# Design review: a minibinder for a gamma-butyrobetaine hydroxylase-like domain

The site posed a problem of mixed chemistry: exposed hydrophobic side chains lay across a set of strands, with acidic and polar groups close around them. Covering such a surface displaces water from both kinds of group, which generally pays for the first and carries a cost for the second. The target was a bacterial gamma-butyrobetaine hydroxylase-like N-terminal domain-containing protein, and the binder was a helical miniprotein of 92 residues.

Target sequence: MSNNLSIKDFETMNEFILVSFSDNTESIISLEDLRKNCPCADCAGETDALGNVYKGPPKKLNDHSYQISGLQPVGYYGLRPFWRDGHSTGIFTIELLKELSD

Starting binder sequence: SPEIFEMIRKHFLVGVEMVKYYKALGDDKRLYEQVYLLLQDAVRRSGLSPFEVLRTLLETRRREAKTASPEEKRDMREFMRLAARALRELAQ

None of these binders was made or assayed; all structures and binding effects were computed. Each step applied one or more substitutions to the baseline, meaning the best design up to that point.

## Salt bridges to the acidic rim

Step 1 made the substitution R30Y in binder helix 2, where the arginine had formed a salt bridge with E15 in a target loop. The R30Y variant probably bound far less strongly than the baseline and was set aside. It could not be placed reliably on the target, so its contacts were unknown. Loss of the charge pair was a plausible cause, since a neutral tyrosine cannot balance a carboxylate.

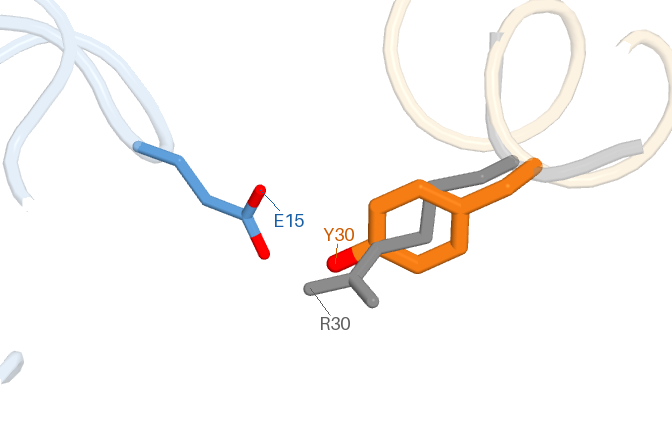
R30Y is overlaid on the baseline pose beside target E15, with the old side chain gray, the new one orange and the target residue blue. Each close-up shows one of several predicted models, with close polar atoms joined by dashes; the text goes by what most predictions agree on, which may be fewer bonds.

Step 2 introduced R9E in helix 1, replacing an arginine that had paired with E26 on a target strand. The predicted affinity conferred by R9E trailed that of the baseline by a wide margin. No dependable binding arrangement emerged. Reversing the charge presumably turned an attraction to target E26 into a repulsion.

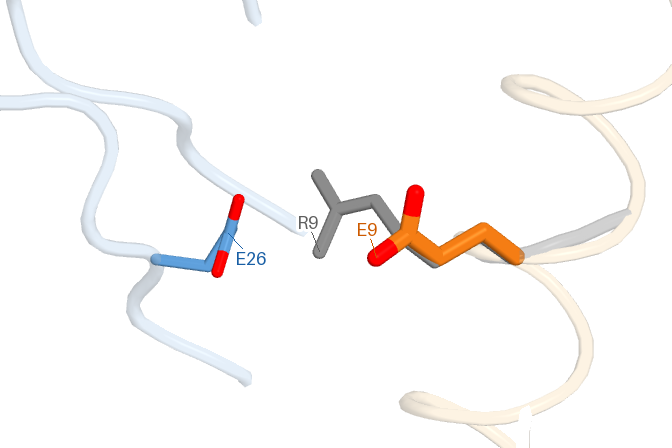
R9E is overlaid on the baseline pose beside target E26.

## The strand face, its adjoining loop and the binder's outer surface

Step 3 made E17Q in helix 1, where the glutamate had rested against target F16 and I28. For this variant, predicted target affinity was higher than the baseline's, and E17Q was carried forward. The glutamine kept the same partners. An amide is similar in size to a carboxylate but cheaper to remove from water, which probably suited a position lying over hydrophobic residues on an acidic target.

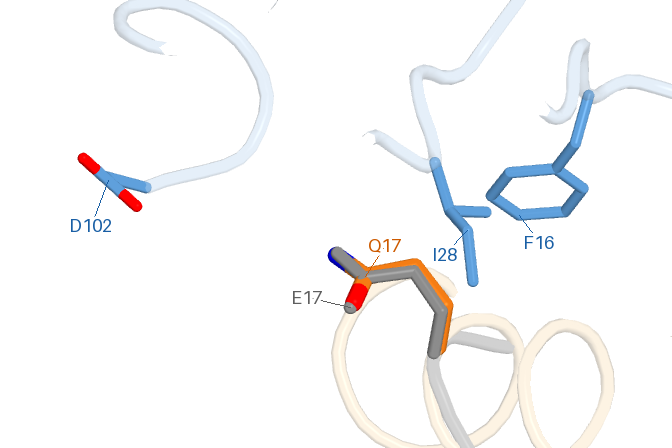
E17Q is shown with target F16, I28 and D102.

Step 4 placed K73R in helix 4, at a lysine with no persistent target contact. The K73R variant probably bound about as strongly as the baseline and was not retained. The arginine also stayed clear of the target, so exchanging one positive side chain for another apparently left the interface alone.

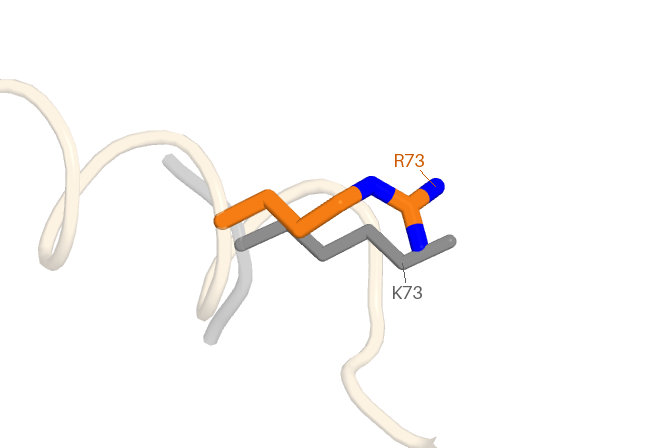
K73R is shown with no target residue near enough to draw.

Step 5 made L13Y in helix 1, where the leucine had lain against target E26. The modelled affinity conferred by L13Y fell far short of the baseline's. The tyrosine still lay against E26, so the contacts did not explain the drop. A broad, rigid ring may have been harder to accommodate there than leucine.

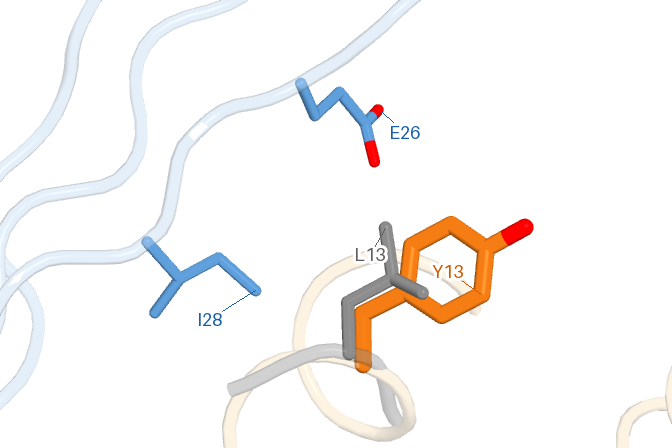
L13Y appears beside target E26 and I28.

Step 6 introduced L38Y in helix 2, at a leucine that had only grazed target M13 and N14. For this variant, predicted affinity relative to the baseline was much lower. The model gave no trustworthy placement of the complex. One possibility was that the leucine filled a confined space at the edge of the interface, where tyrosine would not fit.

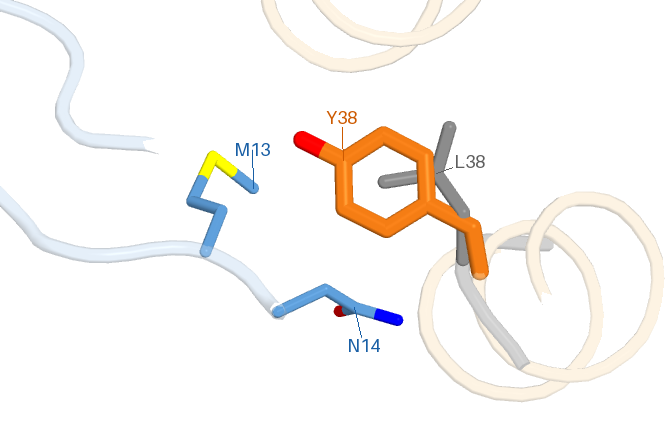
L38Y is shown with target M13 and N14.

Step 7 made Y22H in helix 1, where the tyrosine had hydrogen bonded to target E15 and leaned on F16. The Y22H variant was predicted to bind far less strongly than the baseline. Its position on the target was too uncertain for contacts to be read. Histidine is shorter and more polar, and it probably could not reach the carboxylate while also covering the phenyl ring.

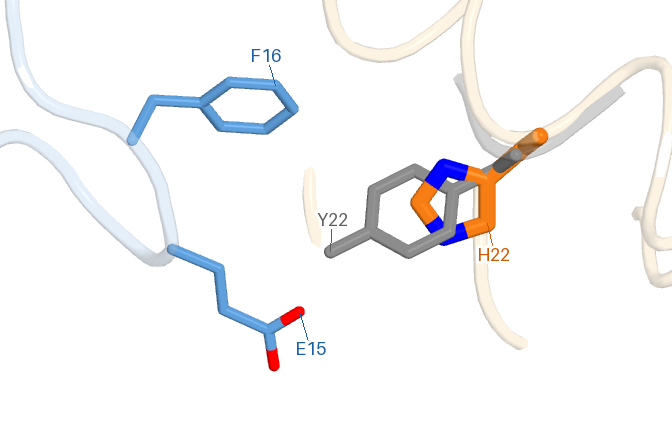
Y22H is overlaid on the baseline pose with target E15 and F16.

## The periphery and the patch at target F16 and I28

Step 8 combined E6D in helix 1, L58R in helix 3 and E71R in helix 4. Binder E6 had sat near the like charge of target E26, whereas L58 and E71 had made no lasting target contact. The predicted affinity conferred by the combination exceeded that of the baseline, and all three substitutions were carried forward alongside E17Q.

None of the new residues engaged the target steadily. The shorter aspartate may have drawn its charge away from target E26, and the arginines made the binder more positive overall, which could favor an acidic partner at a distance. No variant separated these effects, so the gain belonged to the set.

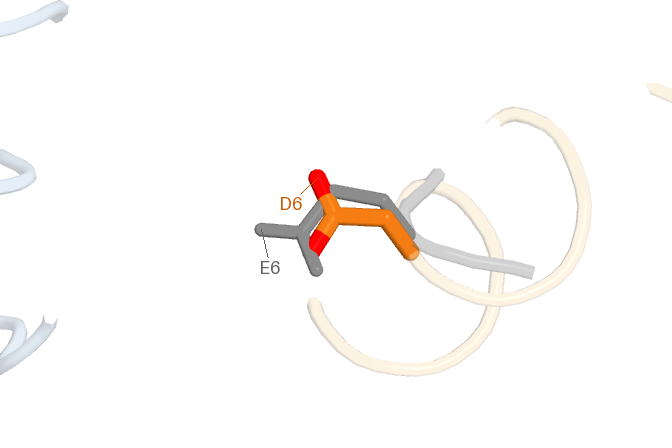
E6D is shown with no target residue within drawing range.

Step 9 brought together Q17Y, L31M and R85K. Binder Q17 had covered target F16 and I28, while L31 in helix 2 and R85 in helix 4 had no regular partners on the target. For this variant, computed affinity was similar to that of the baseline, which stayed in place. The tyrosine covered the same patch, and binder L38 settled against target M13. Position 17 therefore seemed to have room for a larger neutral residue, although the other substitutions could have masked an effect.

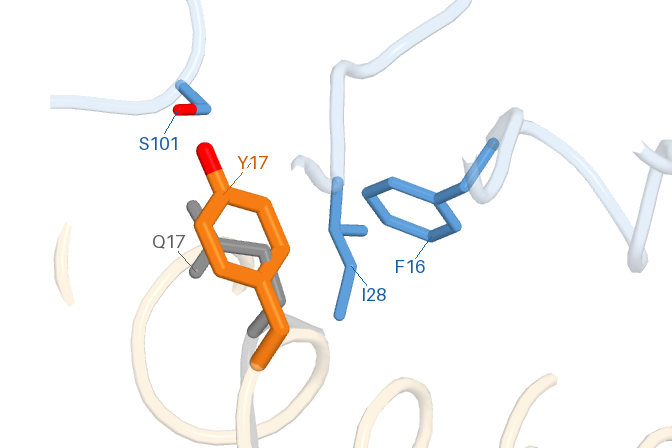
Q17Y is shown with target F16, I28 and S101.

Step 10 made A84R in helix 4, where the alanine had no sustained contact with the target. The A84R variant probably bound about as well as the baseline and was not kept. The arginine found no partner either, suggesting that extra positive charge did not help at just any position.

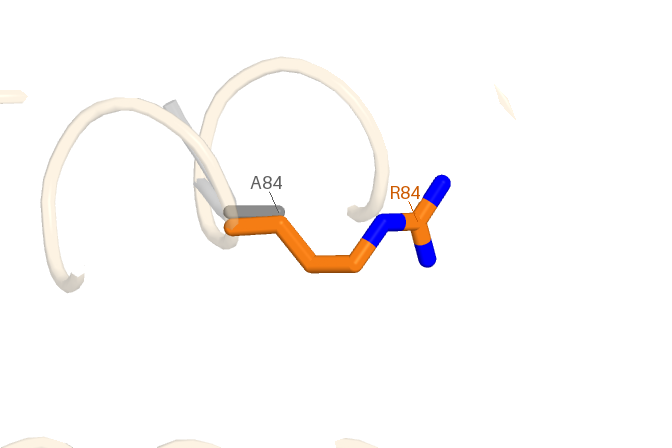
A84R appears without target residues, as none is close enough to draw.

## Packing around target M13, N14 and F16

Step 11 applied L38Y to the updated baseline, again replacing the leucine that had brushed target M13 and N14. The predicted affinity conferred by L38Y lagged far behind the baseline's. This time the contacts could be read: the tyrosine pressed on target M13, but binder L13 lost its contact with target E26, and binder Q17 and Y22 both came away from target F16. The larger ring seemed to gain local contact at the price of unseating helix 1.

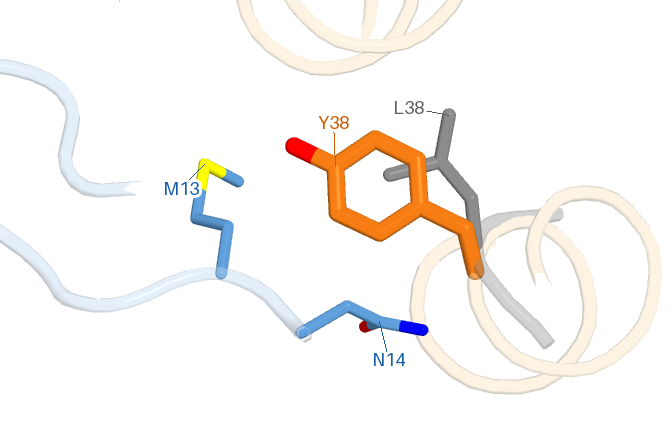
L38Y appears next to target M13 and N14.

Step 12 combined Q17V, M18I and K20F in helix 1. Binder Q17 had contacted target F16 and I28, M18 had rested on target N14 and F16, and K20 had just reached target D102. For this variant, expected affinity was lower than the baseline's.

The valine and isoleucine kept their predecessors' partners, while the phenylalanine made no stable target contact. Binder K10 gained a salt bridge to target E11 and L38 met target M13, but Y22 lost its packing against target F16. Beta-branched residues are less favorable in helices and may have altered the fit, though no single substitution could be blamed.

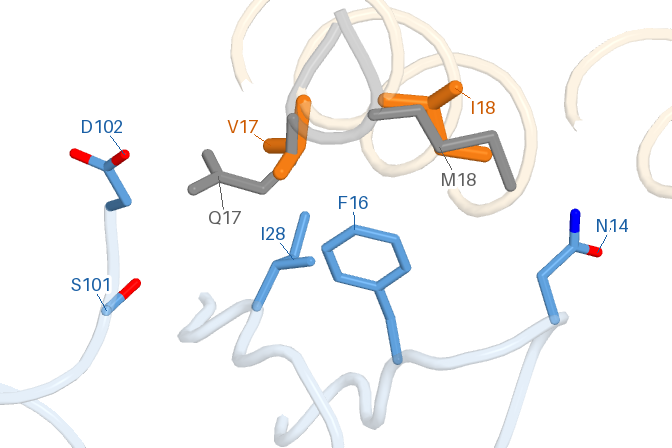
Q17V and M18I are shown with target N14, F16, I28, S101 and D102.

Step 13 made V14Y in helix 1, where the valine had nestled among target M13, F16, L18 and I28. The V14Y variant probably bound much less strongly than the baseline. The tyrosine touched the same residues, and binder L38 gained contact with target M13, so no missing partner accounted for the result. The likeliest reading was that a large ring with a polar tip crowded a hydrophobic spot suited to valine.

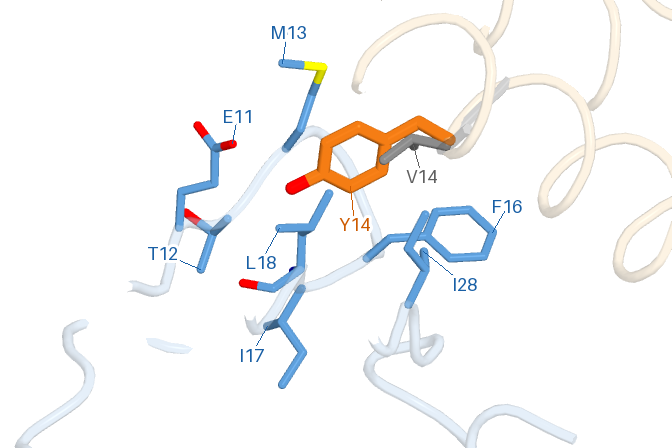
V14Y is shown among target residues including M13, F16, L18 and I28.

Step 14 introduced L38E at the helix 2 leucine that had lightly touched target M13 and N14. The computed affinity conferred by L38E was far below that of the baseline. The glutamate touched them just as lightly. Binder K10 picked up a salt bridge to target E11 and contact with M13, while binder V14 lost target I28. Together with the tyrosine results, this suggested that position 38 needed a nonpolar side chain of moderate size, perhaps to keep the neighboring helix seated.

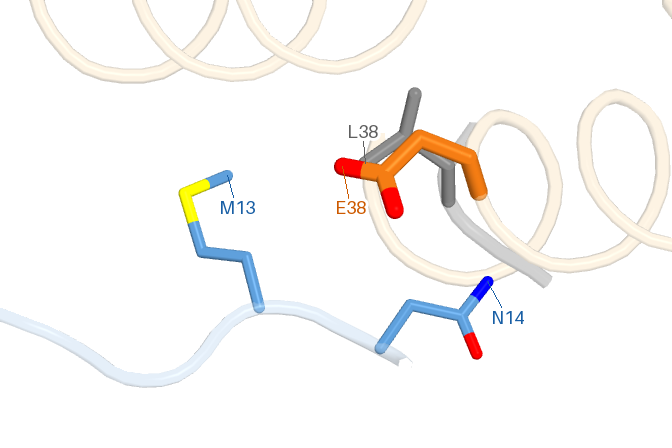
L38E is shown beside target M13 and N14.

## The polar edges at target N14, E15 and E26

Step 15 combined R9K, H11F and Q34I. Binder R9 had formed the salt bridge to target E26, H11 had lain against target M13, and Q34 in helix 2 had hydrogen bonded with target N14, partly through backbone. For this variant, predicted affinity versus the baseline was much lower.

The lysine held no steady contact, the phenylalanine stayed on target M13, and the isoleucine rested against target E15 without the bonds to N14. Lysine has less reach than arginine, and an isoleucine side chain cannot hydrogen bond. Either loss could have mattered, and an effect of H11F could not be excluded.

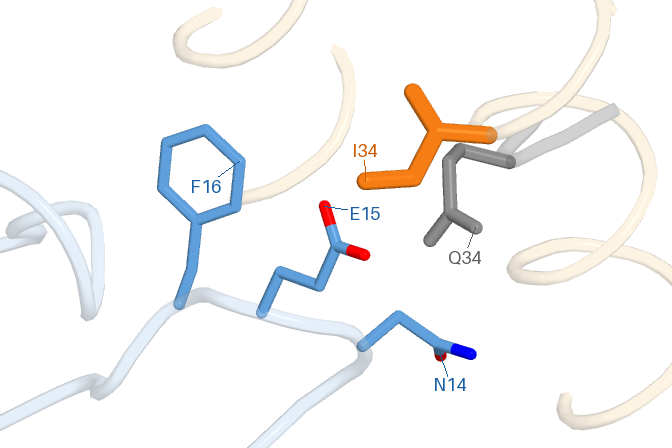
Q34I is shown with target N14, E15 and F16.

Step 16 made L13R at the helix 1 leucine that had leaned on target E26. The L13R variant probably bound about as strongly as the baseline and was not adopted. The arginine formed a salt bridge with E26 and reached target I28, while binder V14 lost contact with target L18. These changes may have cancelled out. Unlike tyrosine at this position, a flexible chain seemed able to adapt to the available space.

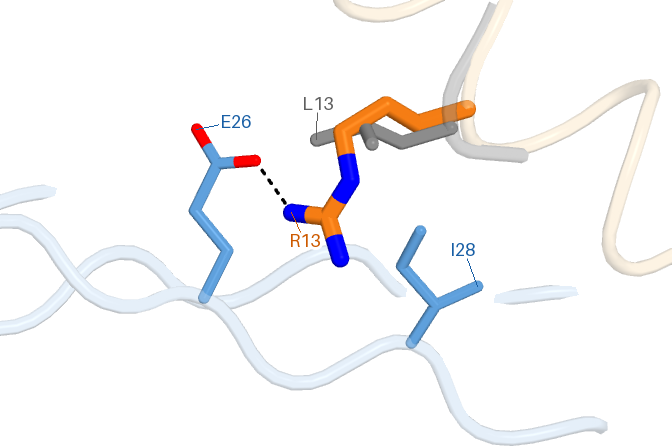
L13R appears with target E26 and I28.

Step 17 combined R30A, Q34R and L37F in helix 2. Binder R30 had paired with target E15, Q34 had hydrogen bonded to target N14, and L37 had skimmed that same asparagine. The predicted affinity conferred by these substitutions trailed the baseline's by a large margin.

The alanine no longer engaged the target, the new arginine took over the salt bridge to E15, and the phenylalanine made only glancing contact with N14. Binder K10 gained target M13, and V14 lost target I28. Moving the charge pair apparently did not make up for the other changes, which included losing the hydrogen bonds to N14.

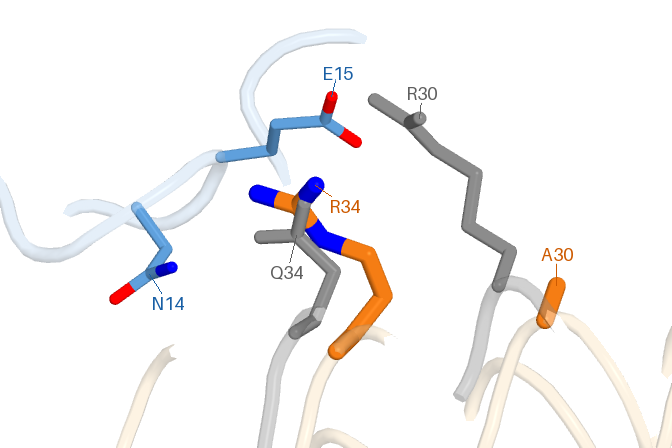
Q34R and R30A are shown with target N14 and E15.

Step 18 made Y22R in helix 1, replacing the tyrosine that had bonded to target E15 and covered F16. For this variant, modelled affinity was lower than the baseline's. The arginine formed a salt bridge with E15 but gave up the contact with F16, and binder R30 lost its own bridge to E15. The arginines probably competed for the same carboxylate, so aromatic packing was sacrificed for no net gain in charge pairing.

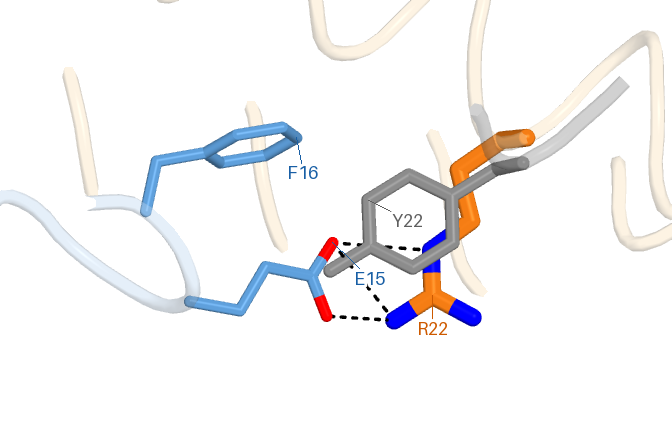
Y22R is shown beside target E15 and F16.

## The interface as a whole

The best design was the baseline established in step 8, carrying E6D, E17Q, L58R and E71R. Its predicted binding was far better than that of the starting design, and its interface was modelled with confidence.

Final binder sequence: SPEIFDMIRKHFLVGVQMVKYYKALGDDKRLYEQVYLLLQDAVRRSGLSPFEVLRTLRETRRREAKTASPREKRDMREFMRLAARALRELAQ

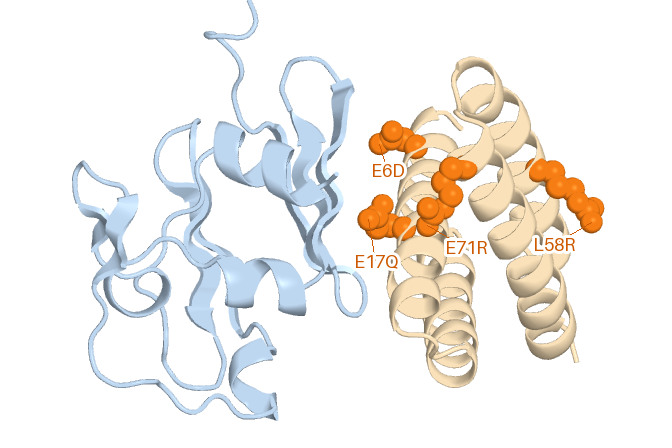
The final complex is shown with the target pale blue, the binder pale orange and the side chains from E6D, E17Q, L58R and E71R as orange spheres.

The predictions favored a compact hydrophobic center on helix 1, with binder V14 among target M13, F16, L18 and I28, flanked by K10, H11 and M18. Over target F16 and I28, they preferred neutral glutamine to glutamate at binder position 17. Position 13 accepted leucine or flexible arginine, and position 38 did best with leucine despite its slight contact. Tyrosine suited position 22, where it engaged both target E15 and F16.

Around that center, the favored design paired binder R9 with target E26, R30 with target E15, and the amide of Q34 with target N14, although Q34 was only ever changed alongside other residues. Binder Y21, against target F16, S30 and E32, and binder R45, paired with target E11, persisted but were never varied. A shorter acid at position 6 and arginines at 58 and 71 were favored as a group.

The predictions argued against tyrosine at binder positions 13, 14, 30 and 38, glutamate at 9 and 38, and histidine or arginine at 22. They also gave little reward for a new salt bridge when established packing or hydrogen bonds were lost along with it.